The target is a nuclear transport factor 2 family protein from Pedobacter, possibly one domain of it, and the binder is a nanobody, numbered sequentially along its chain.

Target: MKNLILIALLSFSTVALAQTKSNTNSEVKSIESLGIALVDEQLAAYNTRDLEAFLSTYSDDIKIYSFPNKLSGEGKDYMTKVYGKFFKETPNLHCEIVNRTVLGNTIIDHEKVTGLTGGASMEAIAIYKLKDNKISEVYFISK

Starting design: QVQLVESGGGLVQPGRSLRLSCAASGYIEDIYTMAWYRQAPGKQRELVASIFVTGLKAYADSVKGRFTISRDNGKNTVYLQMNSLKPEDTAVYYCNVNHDEYWGQGTQVTVSS

Predicted structure:
Amino acid sequence: MKNLILIALLSFSTVALAQTKSNTNSEVKSIESLGIALVDEQLAAYNTRDLEAFLSTYSDDIKIYSFPNKLSGEGKDYMTKVYGKFFKETPNLHCEIVNRTVLGNTIIDHEKVTGLTGGASMEAIAIYKLKDNKISEVYFISK
Amino acid sequence: QVQLVESGGGLVQPGRSLRLSCAASGYIEDIYTMAWYRQAPGKQRELVASIFVTGLKAYADSVKGRFTISRDNGKNTVYLQMNSLKPEDTAVYYCNVNHDEYWGQGTQVTVSS
Repeated sequence: MKNLILIALLSFSTVALAQTKSNTNSEVKSIESLGIALVDEQLAAYNTRDLEAFLSTYSDDIKIYSFPNKLSGEGKDYMTKVYGKFFKETPNLHCEIVNRTVLGNTIIDHEKVTGLTGGASMEAIAIYKLKDNKISEVYFISK
Repeated sequence: QVQLVESGGGLVQPGRSLRLSCAASGYIEDIYTMAWYRQAPGKQRELVASIFVTGLKAYADSVKGRFTISRDNGKNTVYLQMNSLKPEDTAVYYCNVNHDEYWGQGTQVTVSS
């Protein structure tokens, strides 16, 4: 009885450590997959000017920055006002992703936006950070 | 109550430069865009450049590489640096805040020999 319990405890300890390491790696990959899906969802909503779908990908306390750390706006009321007007004014709006980098809870997109008022366009880097299964921060770098 | 005051327009020769300025007086709640529009005789008003509170900038194709929009930190002032001016740039240039909420009176830019 004592010898069988001792062997079982030792075996259990080594398996638990290996499973803990594997679960940590799986959590990182799940976060990355979720981030890609959320950013792609807001991109699709952006390209159809679907404000409700666009806003649904962001947290209630969303913060928008001018890189590196200048707060430009926050909260869904701010997003509703700004993007609501923007989508209404730009019926041909289209964002294309030139390049993407993913690391943990961070997605970085090199974006080209066309179909702005008068055929104007812009190019930017957008850095999306995830928290609690939503986009919680965005940092913009303009060309 | 709020006034947008443009300055820096004038008559210049082709190939020269001008710098337009626009300062907002009074209180404007939640500035999220500032922009320059222009209107030539017999044409519709068109966007030239805009700058968002995020620092993002958009340009009309006709001015890309020649014009630069910028904003003063902590002030409600927007600038348009216009390089390599062409006769086609001749227009009244208007300052704008928050899409269509506030407009300036305009400043004339004339590019002619």

All structures and effects on binding here are computed, not measured. At the start, binder Phe52 and Leu56 in CDR2 cover a hydrophobic patch formed by target Phe86, Met122 and Phe140. CDR1 and CDR3 face a helix, where binder Asp30 and Glu101 form salt bridges with target Lys81 and Lys85, respectively. Each candidate is compared with the template, the best design so far.

What does histidine 99 to lysine do in CDR3?

Prediction: The mutation is advantageous. Histidine touches target Lys85 and hydrogen-bonds to Glu89, while lysine lies along Glu89 and bonds to its backbone. A positive charge plausibly suits this acidic neighbor, although binder Gly55 loses a hydrogen bond to target Ser142. This candidate becomes the template.

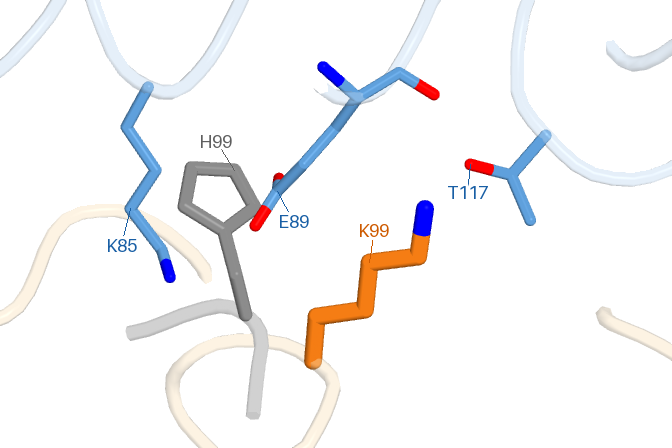
Histidine 99 to lysine, with the old side chain gray, the new one orange, and target Lys85, Glu89 and Thr117 blue. In every panel, a dashed line is a polar contact in that particular model; a bond that most other predictions lack is treated as absent in the text.

What if aspartate 30 (CDR1), leucine 56 (CDR2) and lysine 99 (CDR3) all change to asparagine?

Prediction: Expected binding is far weaker, with no reliable placement on the target. Asparagine cannot reproduce the salt bridge to target Lys81, the hydrophobic contact with Met122 and Phe140, or the positive charge beside Glu89. Any of these losses could matter.

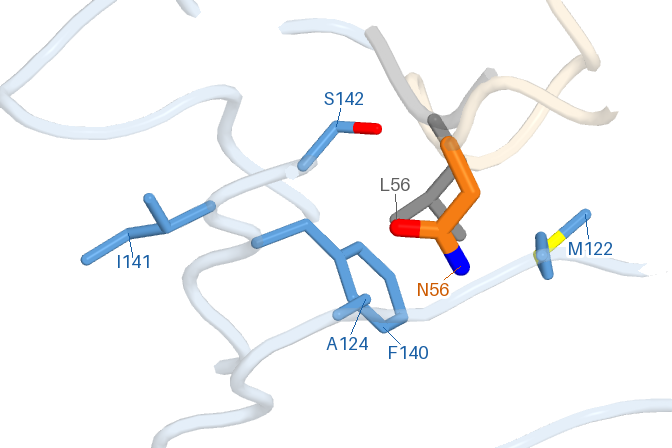
Leucine 56 to asparagine, overlaid on the earlier pose, near target Met122, Phe140 and Ser142.

How does phenylalanine 52 to methionine fare in CDR2?

Prediction: It is tolerated, leaving predicted affinity about the same. Methionine meets target Phe86 and Met122 as the ring does, suggesting that a flexible hydrophobic chain suffices. Binder Val53 gains contact with target Tyr78, and Thr54 with Ile64, while Leu56 loses Ser142. The template keeps phenylalanine.

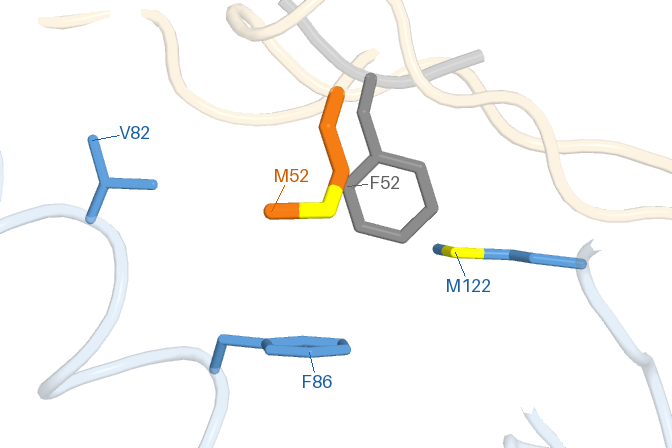
Phenylalanine 52 to methionine beside target Val82, Phe86 and Met122.

What follows from tyrosine 32 to leucine in CDR1, with phenylalanine 52 to methionine and lysine 99 to histidine?

Prediction: This candidate is expected to be a stronger binder. Like tyrosine, Leu32 rests against target Lys81, Val82 and Lys85. Met52 keeps Phe86 but loses Met122, with the same neighboring shifts as before, and His99 touches Glu89 without the backbone bond. Leucine may fit the helix better, but it is not tested alone and the contacts do not explain the gain. All three mutations enter the template.

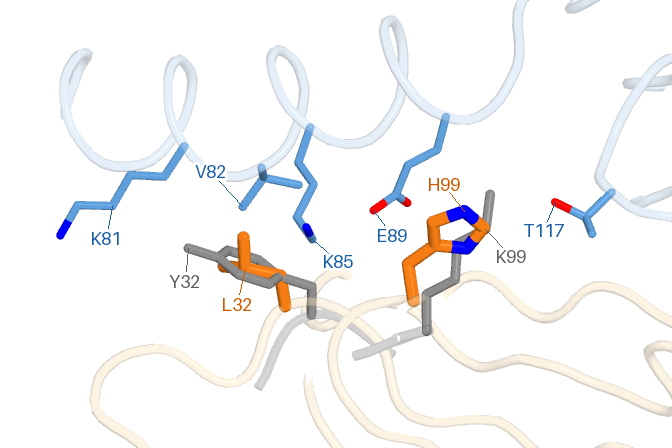
Tyrosine 32 to leucine and lysine 99 to histidine, with target Lys81, Val82, Lys85 and Glu89.

How does CDR2 respond to leucine 56 to isoleucine, lysine 57 to arginine and tyrosine 59 to aspartate?

Prediction: Modelled affinity decreases sharply, and the binding position becomes uncertain. In the template, Leu56 covers target Met122 and Phe140, while the backbones of Lys57 and Tyr59 bond to target Ser142 and Ser121, respectively. Isoleucine branches nearer the backbone and might distort this stretch, as might aspartate, but the effects cannot be separated.

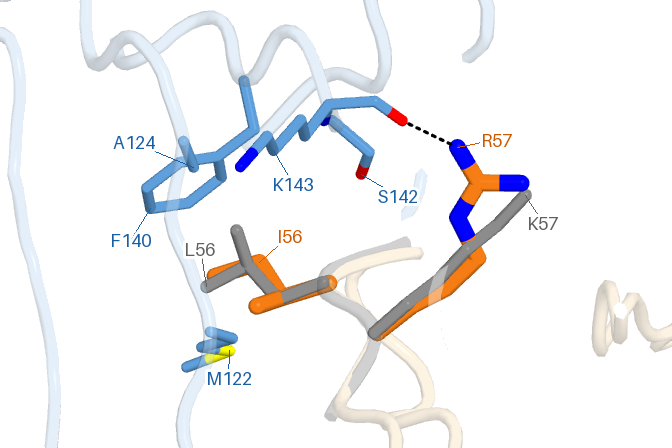
Leucine 56 to isoleucine and lysine 57 to arginine near target Met122, Phe140 and Ser142.

What about lysine 57 to arginine together with histidine 99 to lysine?

Prediction: The pair is predicted to improve binding. Arg57 retains the backbone bond to target Ser142, and Lys99 restores the bond to the backbone of Glu89. The first candidate makes lysine a plausible contributor, though arginine's share is unknown. Both are carried into the template.

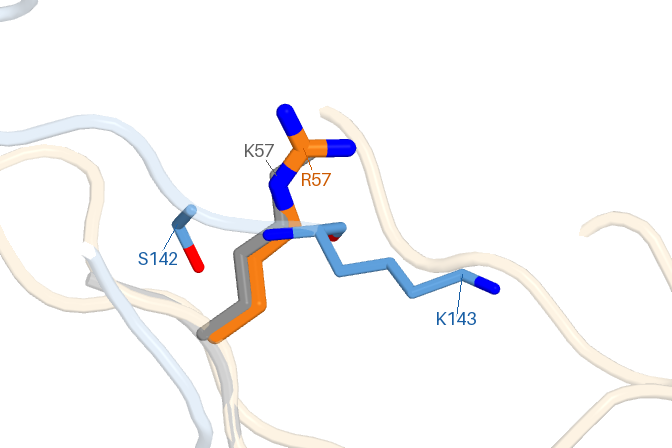
Lysine 57 to arginine beside target Ser142 and Lys143.

What is the effect of threonine 54 to leucine and glycine 55 to threonine in CDR2?

Prediction: Together they are highly damaging, and no dependable pose emerges. In the template, Thr54 nestles against target Ile64 and Phe140, and Gly55 only grazes Ser66 and Ser142. Larger side chains may crowd this turn, or the loop may need backbone angles that favor glycine.

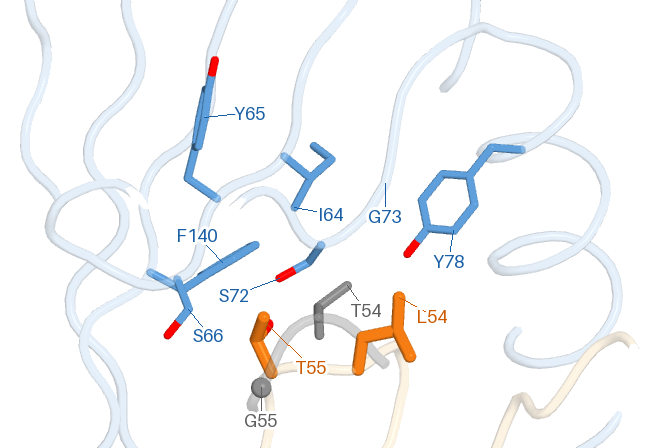
Threonine 54 to leucine and glycine 55 to threonine near target Ile64, Ser66 and Phe140.

What happens with aspartate 30 to lysine and leucine 56 to isoleucine?

Prediction: The candidate is expected to be a much weaker binder, and its placement is unresolved. Lysine would put a like charge beside target Lys81, where aspartate forms a salt bridge. Isoleucine would reshape the contact with Met122 and Phe140. Either could be responsible.

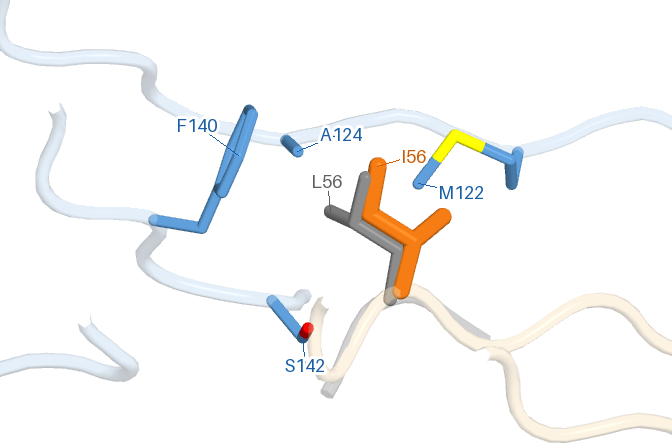
Leucine 56 to isoleucine beside target Met122, Ala124, Phe140 and Ser142.

And aspartate 30 to glutamine with arginine 57 to lysine?

Prediction: Computed affinity falls steeply. Gln30 merely brushes target Tyr78 and Lys81, the salt bridge is gone, and binder Leu32 also loses Lys81. Lys57 keeps the backbone bond to target Ser142 and appears in earlier templates, so the missing negative charge is the likelier cause.

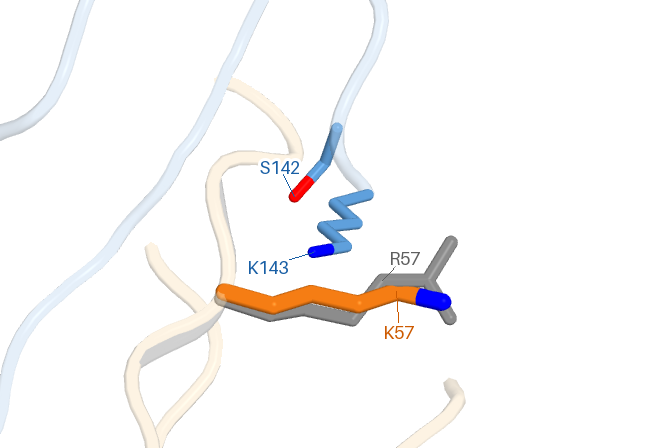
Arginine 57 to lysine next to target Ser142 and Lys143.

What does glutamate 101 to glycine do in CDR3?

Prediction: The mutation is tolerated, with predicted binding essentially unchanged. Glycine gives up the salt bridge to target Lys85 and makes no consistent contact. That ion pair apparently adds little, perhaps because water competes for it. The template retains glutamate.

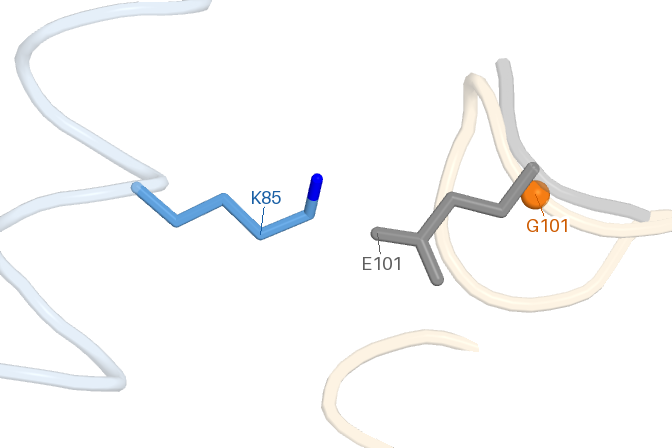
Glutamate 101 to glycine beside target Lys85.

How do threonine 54 to serine and lysine 99 to alanine fare?

Prediction: Modelled binding is weaker. Serine, lacking threonine's methyl group, keeps target Phe140 but loses Ile64. Alanine is too short to bond to Glu89 and scarcely reaches it or Lys85. Binder Val53 also loses target Val82, and Ala58 loses Met122. Both truncations may contribute.

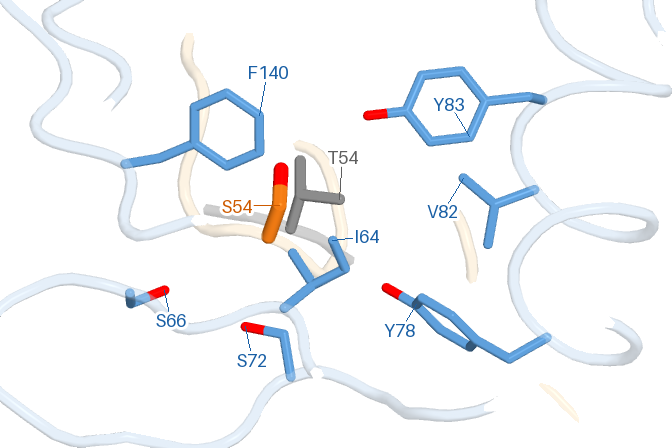
Threonine 54 to serine near target Ile64, Ser66 and Phe140.

What comes of arginine 57 to leucine in CDR2, plus asparagine 98 to arginine and lysine 99 to arginine in CDR3?

Prediction: The combination is predicted to impair binding severely, leaving no trustworthy pose. Asn98 lies at the edge of target Lys85, which might repel an arginine. The other mutations put the template's bonds to target Ser142 and Glu89 at risk, and no single cause can be identified.

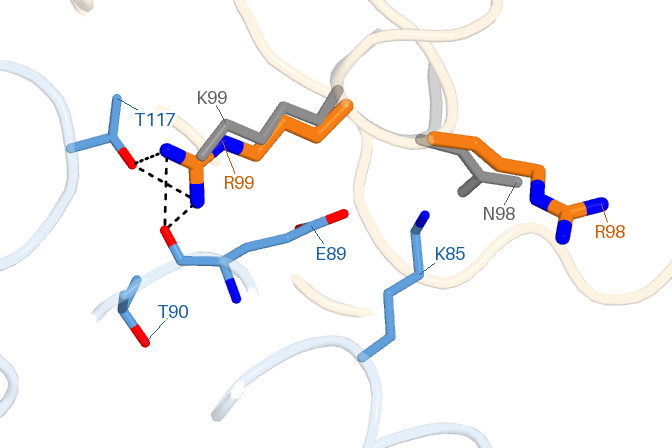
Asparagine 98 to arginine and lysine 99 to arginine near target Lys85 and Glu89.

What does arginine 57 to tyrosine do alone?

Prediction: Expected affinity decreases greatly, and the nanobody cannot be placed with confidence. Arg57 bonds to target Ser142 through its backbone, which tyrosine could also do, so that contact does not explain the loss. The position may prefer a flexible, positive side chain, since both lysine and arginine are accommodated.

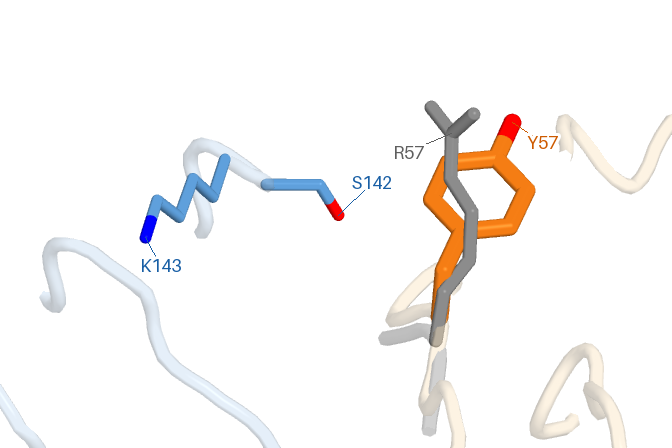
Arginine 57 to tyrosine beside target Ser142 and Lys143.

What about leucine 56 to histidine, alanine 58 to asparagine and asparagine 98 to tyrosine?

Prediction: Computed binding is much weaker, with no settled arrangement. In the template's CDR2, Leu56 and Ala58 both touch target Met122, and Leu56 also meets Phe140. Polar replacements probably suit that surface poorly, although the added bulk at 98, near target Lys85, could also interfere.

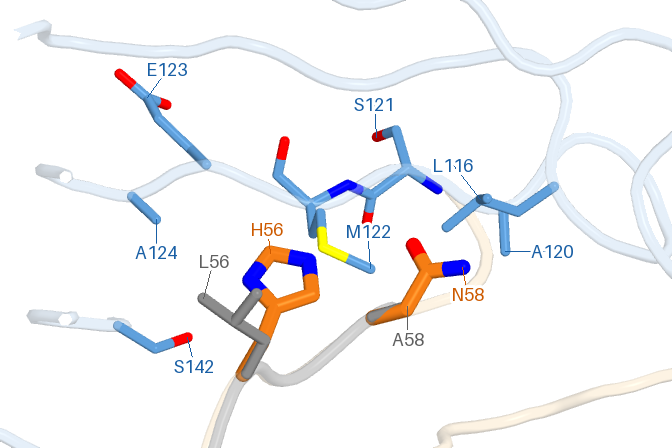
Leucine 56 to histidine and alanine 58 to asparagine, overlaid on the earlier pose, near target Met122 and Ser142.

How does arginine 57 to tyrosine behave alongside lysine 99 to arginine?

Prediction: The pair is strongly damaging, and the pose is again uncertain. The template's bonds to target Ser142 and Glu89 cannot be confirmed. Tyr57 alone produces a large predicted loss, so this says little about Arg99.

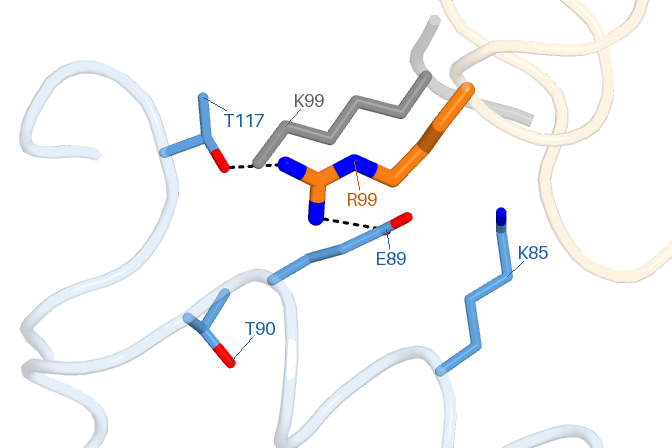
Lysine 99 to arginine near target Lys85, Glu89 and Thr90.

The best design is the template from the sixth candidate, carrying tyrosine 32 to leucine, phenylalanine 52 to methionine, lysine 57 to arginine and histidine 99 to lysine. Its interface is confidently modelled, and its predicted binding is far stronger than the starting design's.

Final design: QVQLVESGGGLVQPGRSLRLSCAASGYIEDILTMAWYRQAPGKQRELVASIMVTGLRAYADSVKGRFTISRDNGKNTVYLQMNSLKPEDTAVYYCNVNKDEYWGQGTQVTVSS

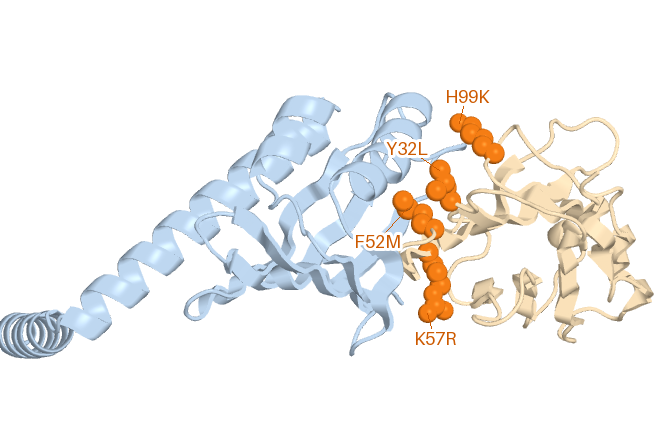
The final complex, with the target pale blue, the binder pale orange and side chains that differ from the start as orange spheres.

For this target, the predictions favor a closely fitting CDR2: methionine or phenylalanine at binder position 52 against target Phe86, Val53 against Tyr78 and Val82, Thr54 against Ile64 and Phe140, and Leu56 and Ala58 against Met122. They favor glycine at 55 and arginine or lysine at 57, with backbone bonds to target Ser72, Ser121 and Ser142. Along the helix, they favor binder Asp30 opposite target Lys81, Leu32 beside it, and Lys99 at target Glu89, while binder Glu101 appears dispensable.

The clearest thing to avoid is tyrosine at 57. Removing the negative charge at 30, replacing Leu56, enlarging 54 and 55, or shortening 54 and 99 also accompanies weaker predicted binding, though those mutations appear only in combinations.